# Nanobody substitutions against UPF0102 protein DC011_03305

The target is UPF0102 protein DC011_03305, from the Bacteroidota/Chlorobiota group: MTTKQELGAIGEATAADYLVDKGWTLLEQNYHFEKSEVDLVAYDGFCIVFVEVKTRQSTEFGYPDEGLSDGQLRRIQKAGAAWIYERKMDPSPTRVDLIGIVMDPGSDLPPVIEHLEGVDR

The starting binder is this nanobody, numbered sequentially along its chain: QVQLQESGGGLVQAGGSLRLSCAASGRTSSISATGWFRQAPGKEREFVATIFLPINIMYYTDSVKGRFTISRDNAKNTVYLQMNSLKPDDTAVYYCAASTRGIILSKGEEYFAYWGQGTQVTVSS

Predicted structure:
Amino acid sequence: MTTKQELGAIGEATAADYLVDKGWTLLEQNYHFEKSEVDLVAYDGFCIVFVEVKTRQSTEFGYPDEGLSDGQLRRIQKAGAAWIYERKMDPSPTRVDLIGIVMDPGSDLPPVIEHLEGVDR
Amino acid sequence: QVQLQESGGGLVQAGGSLRLSCAASGRTSSISATGWFRQAPGKEREFVATIFLPINIMYYTDSVKGRFTISRDNAKNTVYLQMNSLKPDDTAVYYCAASTRGIILSKGEEYFAYWGQGTQVTVSS
Repeated sequence: MTTKQELGAIGEATAADYLVDKGWTLLEQNYHFEKSEVDLVAYDGFCIVFVEVKTRQSTEFGYPDEGLSDGQLRRIQKAGAAWIYERKMDPSPTRVDLIGIVMDPGSDLPPVIEHLEGVDR
Repeated sequence: QVQLQESGGGLVQAGGSLRLSCAASGRTSSISATGWFRQAPGKEREFVATIFLPINIMYYTDSVKGRFTISRDNAKNTVYLQMNSLKPDDTAVYYCAASTRGIILSKGEEYFAYWGQGTQVTVSS
């Protein structure tokens, strides 16, 4: 059984690779501000995207609809705002995305990835 | 391929200023980010500042915030590091680096595929 920390790290790396493979640029990983954090910050060519990654160990994929609680969203938005405040930049639209990853670390099966864009809308 | 050439290093007294330049040549349109790193004698190379070129996102390590400014001149494919209020602790070889792919701006040395040869900055007390 893979520990919770190990599963989370694998999931974040998987999400990072997925985003790079679709042509996005990674800007930040594991950004922390006070008690809030953002798993990934990316640029899709138009928006700065704050990404939450949720990783599950299951043979059944079907839980991406758990979404983000209002509290989780507020924490991501708070950390995202801090990330922007610390930097100078041209104006850019922002959004929050959710990436769900279902994998079995004891298996050679590829992970199942579900990318929900704009979950803050 | 991308080639990078640093210039502008030298000897300066504490409190002084220097401006480093990083001129890029080759496939410069493929560059998405340029960063400055530095290595003091006996220490590991450390991040100083980056600029993400598509929307000019700039980030600095804490010890240089408010003193150093990264900027660019698109027409000359050149990125600058303006270093003000220099301290002896800023003494190092400064390296310019470029990325053509996804990158982690605050930690991303391994994402920078192209490196200059470095320029010495020496700050005397």

Every structure and outcome here is a computed prediction, not a measurement.

## Step 1: M58->P

Q: Is the binder's M58->P substitution a predicted gain or loss for binding?

A: Seemingly a large loss. In CDR2, M58 rests against target K88 and shares a backbone hydrogen bond with it. Proline keeps only the packing. Binder Y59, I104 and S106 also lose contacts with target R87, Q29 and E28, respectively, so the cost may reflect a wider disturbance. The starting design remains the parent.

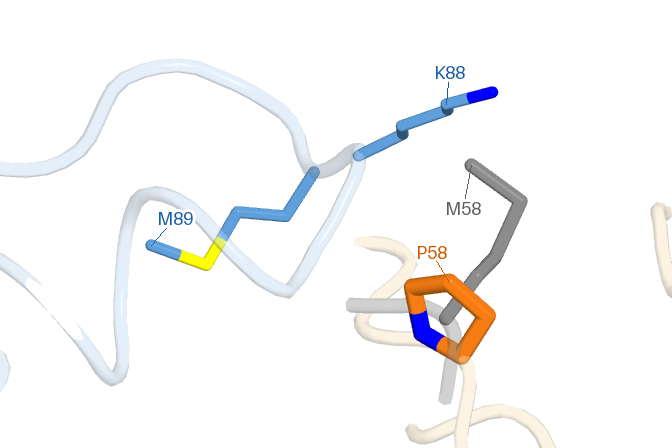
M58->P beside target K88 and M89, with the old side chain gray, the new one orange and target residues blue. In every panel, a dashed line is a polar contact in that particular model; the text goes by what most predictions agree on, which may be fewer bonds.

## Step 2: F52->M and M58->Y

Q: Does the variant with F52->M and M58->Y lose predicted affinity?

A: Yes, a great deal. The ring of binder F52, in CDR2, lies against target T25, L27 and Y43, while binder M58 meets target K88. The variant cannot be placed reliably. Flexible methionine may be a poor replacement for a flat ring, but either substitution could be responsible.

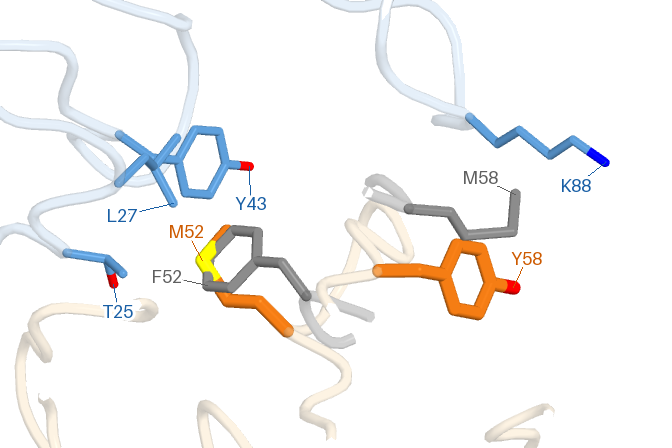
F52->M and M58->Y with target T25, L27, Y43 and K88.

## Step 3: I55->V and G102->I

Q: Might I55->V with G102->I make this a weaker binder?

A: Yes, it is predicted to be much weaker. In CDR2, I55 nestles against target Y43 and I48 and forms a backbone hydrogen bond with target D90. In CDR3, G102 only grazes target W24, T25 and L26. Valine shortens a hydrophobic contact and isoleucine adds bulk where there was none, but without a dependable pose neither can be blamed.

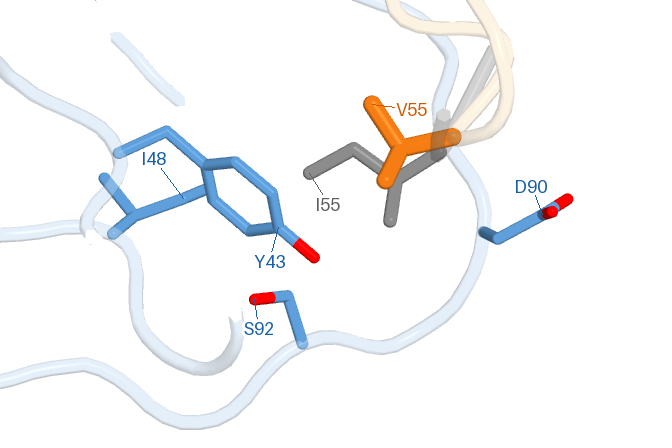
I55->V laid onto the parent's pose, near target Y43, I48 and D90.

## Step 4: F52->I and Y59->Q

Q: Is the variant with F52->I and Y59->Q worth pursuing?

A: No, it is expected to bind far worse. CDR2 gives up two aromatic rings, F52 against target T25, L27 and Y43, and Y59 against target R87. Losing these broad surfaces plausibly hurts, though the modelled complex is too uncertain to show what the replacements do.

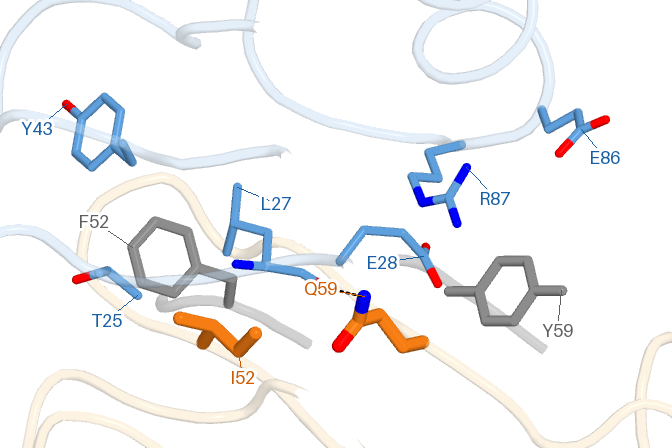
F52->I and Y59->Q with target T25, L27, Y43 and R87.

## Step 5: I57->L

Q: Would you call I57->L a gain or a loss for binding?

A: A predicted gain, and the variant becomes the parent. In CDR2, I57 sits against target W83, R87 and M89. Leucine keeps those partners and also reaches target L27, suggesting that branching farther from the backbone suits this largely hydrophobic patch. Elsewhere, binder L105 gains packing with target E28, while binder Y59 leaves target R87 and binder S106 loses its hydrogen bond to target E28.

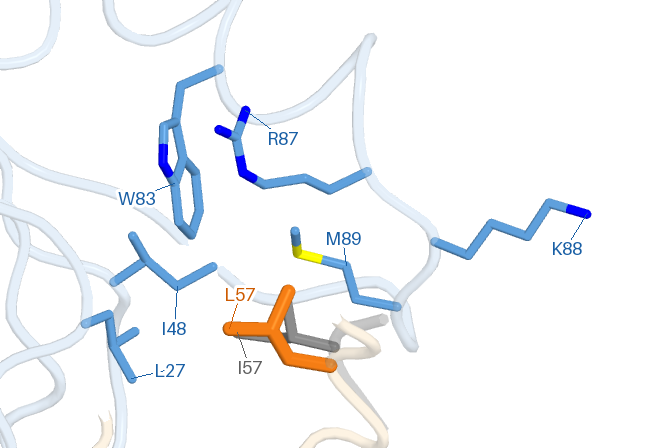
I57->L among target L27, W83, R87 and M89.

## Step 6: F52->R and I103->M

Q: Does combining F52->R with I103->M cost affinity?

A: Yes, predicted affinity falls sharply, and no trustworthy pose emerges. Arginine puts a charge where binder F52 covers target T25, L27 and Y43, probably a poor match for that mostly nonpolar surface. Methionine replaces CDR3 residue I103, which touches target V20 in this parent, and its share of the loss is unknown.

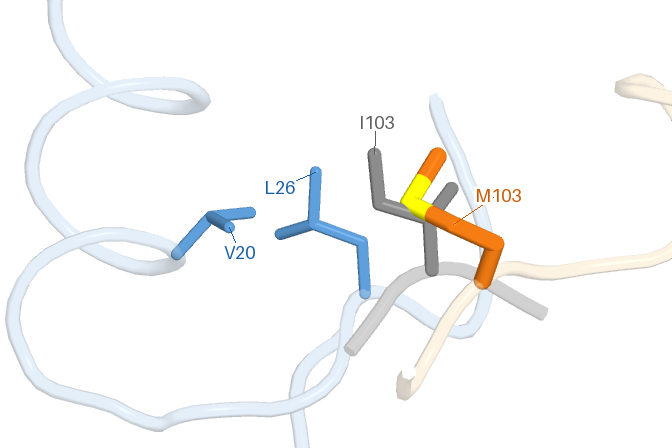
I103->M laid onto the parent's pose, near target V20 and L26.

## Step 7: N56->G

Q: Could you tell me whether N56->G makes the binder weaker?

A: Yes, it is modelled as weaker. In CDR2, N56 both packs against target D90 and hydrogen-bonds to it. Glycine merely brushes target K88, M89 and D90. A new salt bridge from binder R72 to target D90 apparently does not make up for the missing amide or for glycine's added flexibility.

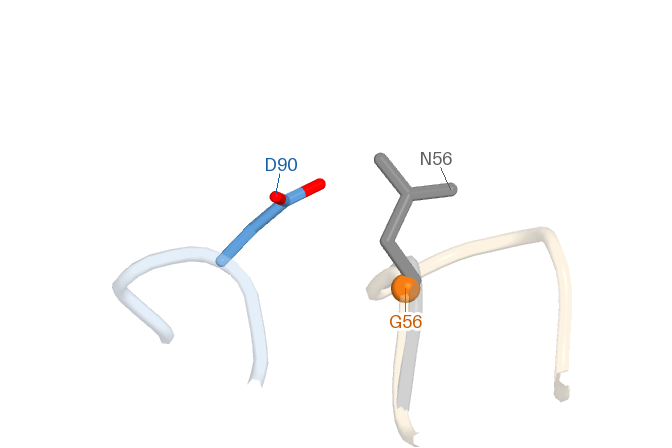
N56->G beside target D90.

## Step 8: I55->F and L105->M

Q: Is I55->F with L105->M worth pursuing for binding?

A: No, computed binding is far worse. Binder F55 keeps isoleucine's contacts with target Y43 and I48 and adds M89 and S92, but loses the backbone hydrogen bond to target D90. Binder N56 also lets go of D90, and binder M58 loses its backbone bond to target K88. In CDR3, M105 adds target L26 and L27 to leucine's partners, E28 and Q29. The bulky ring may push CDR2 out of register, although its effect is not isolated.

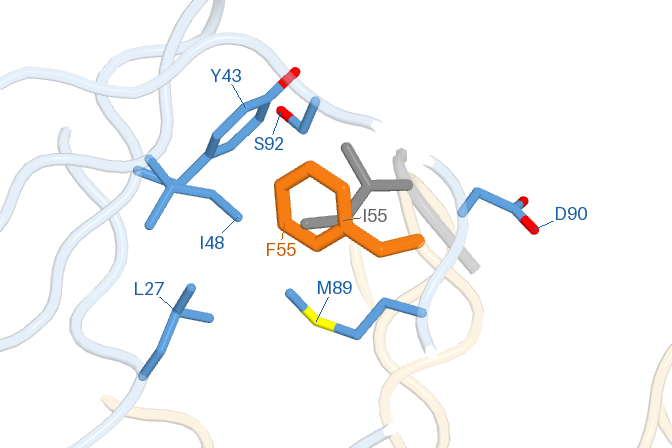
I55->F among target Y43, I48, M89, D90 and S92.

## Step 9: I55->R and G102->F

Q: In your view, is I55->R with G102->F a gain or a loss?

A: A large predicted loss, with no reliable placement of the nanobody. Arginine brings charge to binder I55's hydrophobic site on target Y43 and I48. Phenylalanine adds a ring at binder G102, whose backbone hydrogen-bonds to that of target L26 in this parent. Charge mismatch and crowding are both plausible causes.

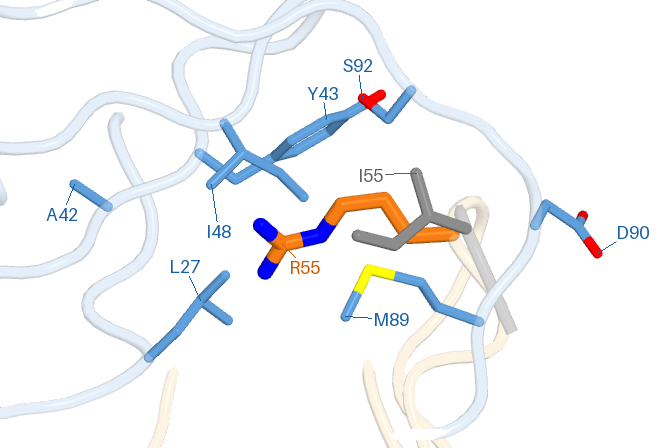
I55->R laid onto the parent's pose, near target Y43, I48, M89 and D90.

## Step 10: Y59->K and L105->M

Q: Does the variant with Y59->K and L105->M lose affinity?

A: Yes, predicted affinity is lost. Binder Y59 hydrogen-bonds to the backbone of target L27 in this parent, and lysine keeps that bond. Methionine extends binder position 105 from target E28 and Q29 to L26 and L27 as well, and binder M58 gains packing with target K88. These contacts do not explain the decline.

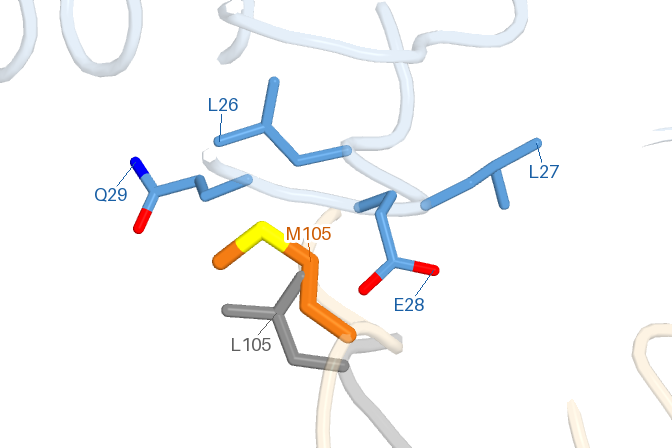
L105->M beside target L26, L27, E28 and Q29.

## Step 11: M58->P and I103->N

Q: Might M58->P together with I103->N weaken the binder?

A: No, it is predicted to be stronger, and both substitutions join L57 in the parent. Binder P58 gives up the backbone hydrogen bond with target K88 and hardly meets that residue. In CDR3, N103 lies against target L26, where isoleucine touched V20, and binder I104 gains contact with target L27.

Since M58->P alone fares badly in step 1, its effect seems to depend on context. N103, the earlier L57 or both may make the difference.

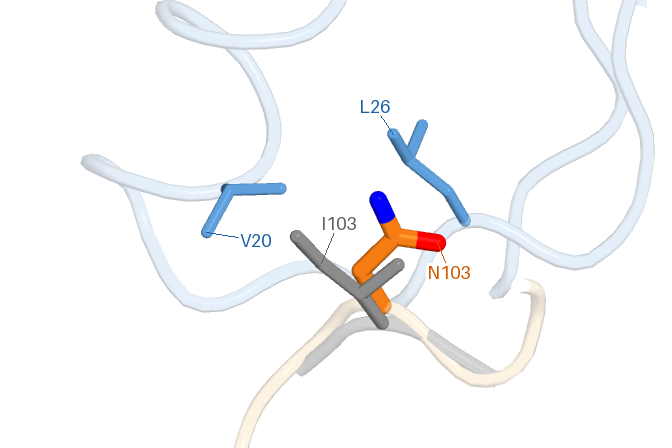
I103->N with target V20 and L26.

## Step 12: P54->M and L105->F

Q: Is the variant with P54->M and L105->F worth taking further?

A: No, it is predicted to bind much worse, and its pose is unresolved. In the parent, CDR2 residue P54 leans on target Y43, and binder L105 lies along target L27, E28 and Q29. Removing proline may loosen the loop, or phenylalanine may be too bulky for that strand.

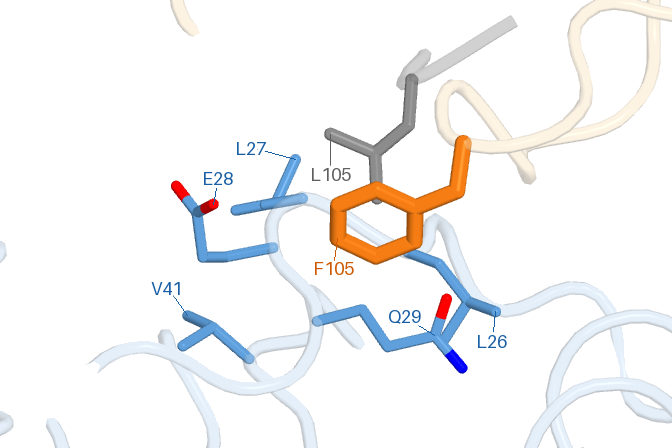
L105->F near target L26, L27, E28, Q29 and V41.

## Step 13: I104->L and L105->V

Q: Do I104->L and L105->V amount to a predicted gain or loss?

A: Seemingly a gain, and both are carried forward. Binder position 104 keeps its backbone hydrogen bond with target L26 while its packing moves from target L27 to T25. Binder V105 keeps target E28 and Q29 and trades L27 for L26. Both side chains stay aliphatic, so the pair probably fits the target strand better through shape.

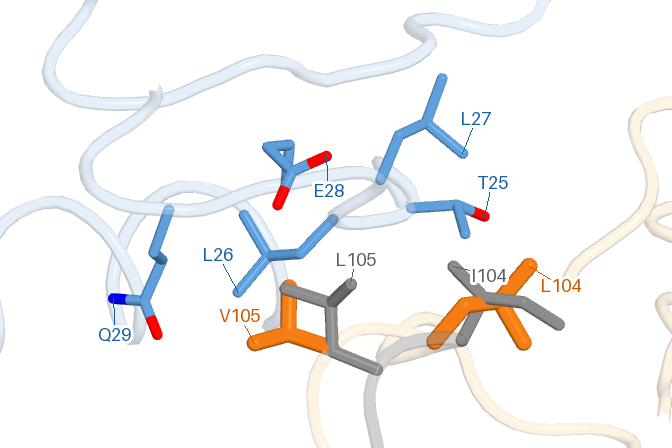
I104->L and L105->V along target T25, L26, L27, E28 and Q29.

## Step 14: P54->L and Y59->G

Q: Does P54->L with Y59->G lower affinity for the target?

A: Yes, computed affinity drops steeply. Leucine replaces the binder's rigid proline beside target Y43. Glycine removes the binder's tyrosine, which now packs against target L27 as well as bonding to its backbone. Both could make CDR2 floppier, but there is no credible pose to confirm it.

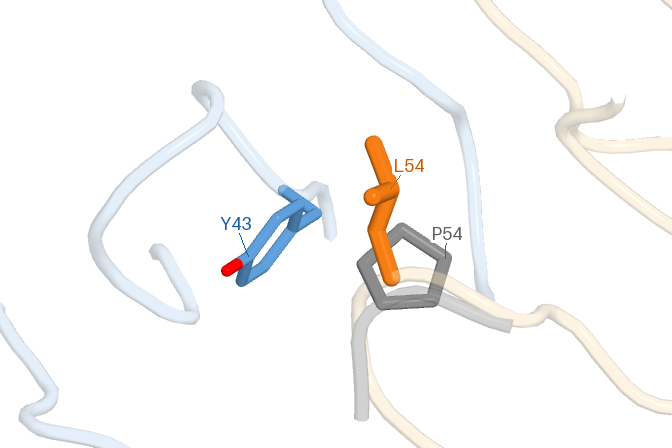
P54->L laid onto the parent's pose, beside target Y43.

## Step 15: Y59->V

Q: I wonder, does Y59->V make this a weaker binder?

A: Yes, the prediction is weaker binding. Binder Y59 offers target L27 both packing and a hydrogen bond, whereas valine makes no lasting contact with the target. It is probably too short to reach, and its side chain cannot form a hydrogen bond.

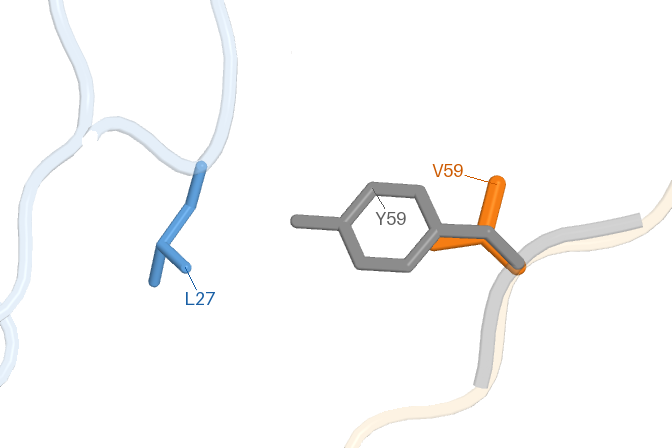
Y59->V near target L27.

## Step 16: Y59->F and L104->F

Q: Is Y59->F with L104->F worth pursuing?

A: No, modelled binding is far worse. Binder F59 touches target L27, W83 and R87 but, lacking tyrosine's hydroxyl, loses the bond to the L27 backbone. Binder F104 shifts from target T25 to E28 and Q29 and loses its backbone bond with target L26. The new packing apparently cannot replace those hydrogen bonds, though neither substitution is tested alone.

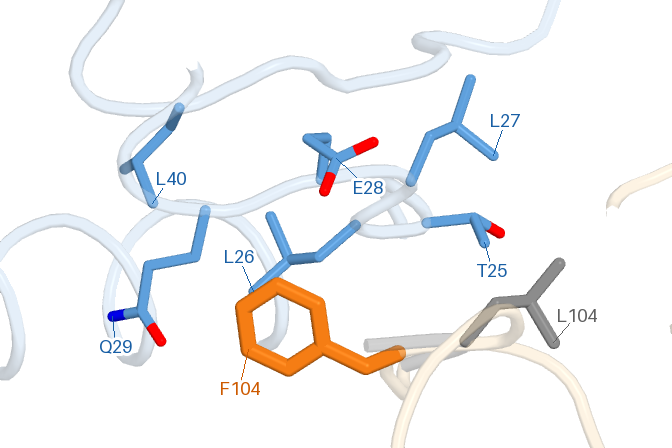
L104->F with target T25, L26, L27, E28 and Q29.

## Step 17: F52->S

Q: Would you judge F52->S a gain or a loss for binding?

A: A large predicted loss, so the parent stands. Small, polar serine replaces the binder's ring against target T25, L27 and Y43, and the nanobody has no well-defined pose. This lone substitution suggests that the ring is an anchor, consistent with the paired variants carrying methionine, isoleucine or arginine there.

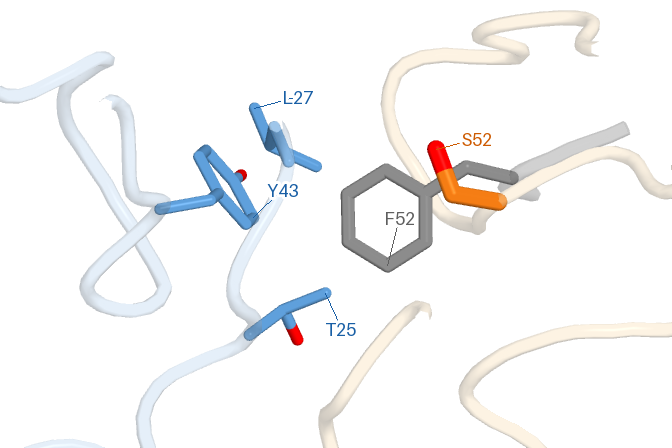
F52->S beside target T25, L27 and Y43.

## The resulting design

The best design carries I57->L, M58->P, I103->N, I104->L and L105->V, and is predicted to bind far better than the start, with a confidently modelled interface.

Its sequence is: QVQLQESGGGLVQAGGSLRLSCAASGRTSSISATGWFRQAPGKEREFVATIFLPINLPYYTDSVKGRFTISRDNAKNTVYLQMNSLKPDDTAVYYCAASTRGNLVSKGEEYFAYWGQGTQVTVSS

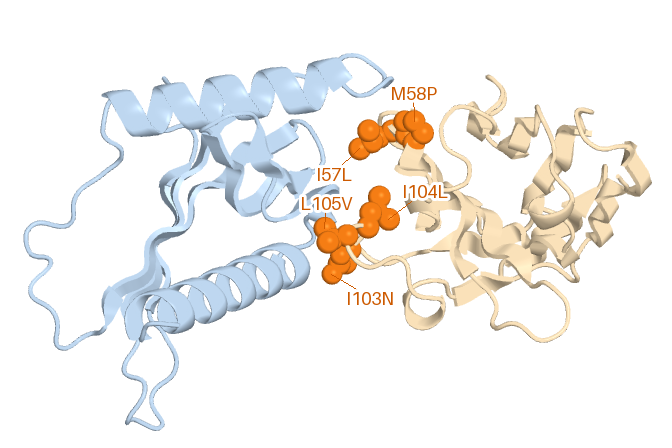
The whole final complex, with the target pale blue, the binder pale orange and side chains that differ from the start as orange spheres.

## What this target wants from a binder

In CDR2, the predictions favor closely fitted hydrophobic side chains: aromatic F52 on target T25, L27 and Y43, rigid P54 on target Y43, and aliphatic I55 on target Y43 and I48. Leucine is preferred to isoleucine at binder position 57, where it spans target L27, W83, R87 and M89. Hydrogen bonds flank this core, joining the binder's N56 and I55 backbone to target D90, and binder Y59 to the backbone of target L27.

In CDR3, they favor modest side chains along the target strand from T25 to Q29. Binder G102 and L104 make backbone hydrogen bonds with target L26, while N103, L104 and V105 supply the packing. The evidence for these positions, as for binder P54 and I55, comes only from paired substitutions, and binder P58 is favored only alongside L57 and N103.

The predictions argue against removing the binder's F52 ring, N56 amide or Y59 side chain. They also disfavor variants with arginine at binder position 52 or 55, or phenylalanine at 55, 102, 104 or 105. Touching more of the target is not enough, and the predicted gains come mostly from small changes in aliphatic shape that preserve the hydrogen bonds to target L26 and D90.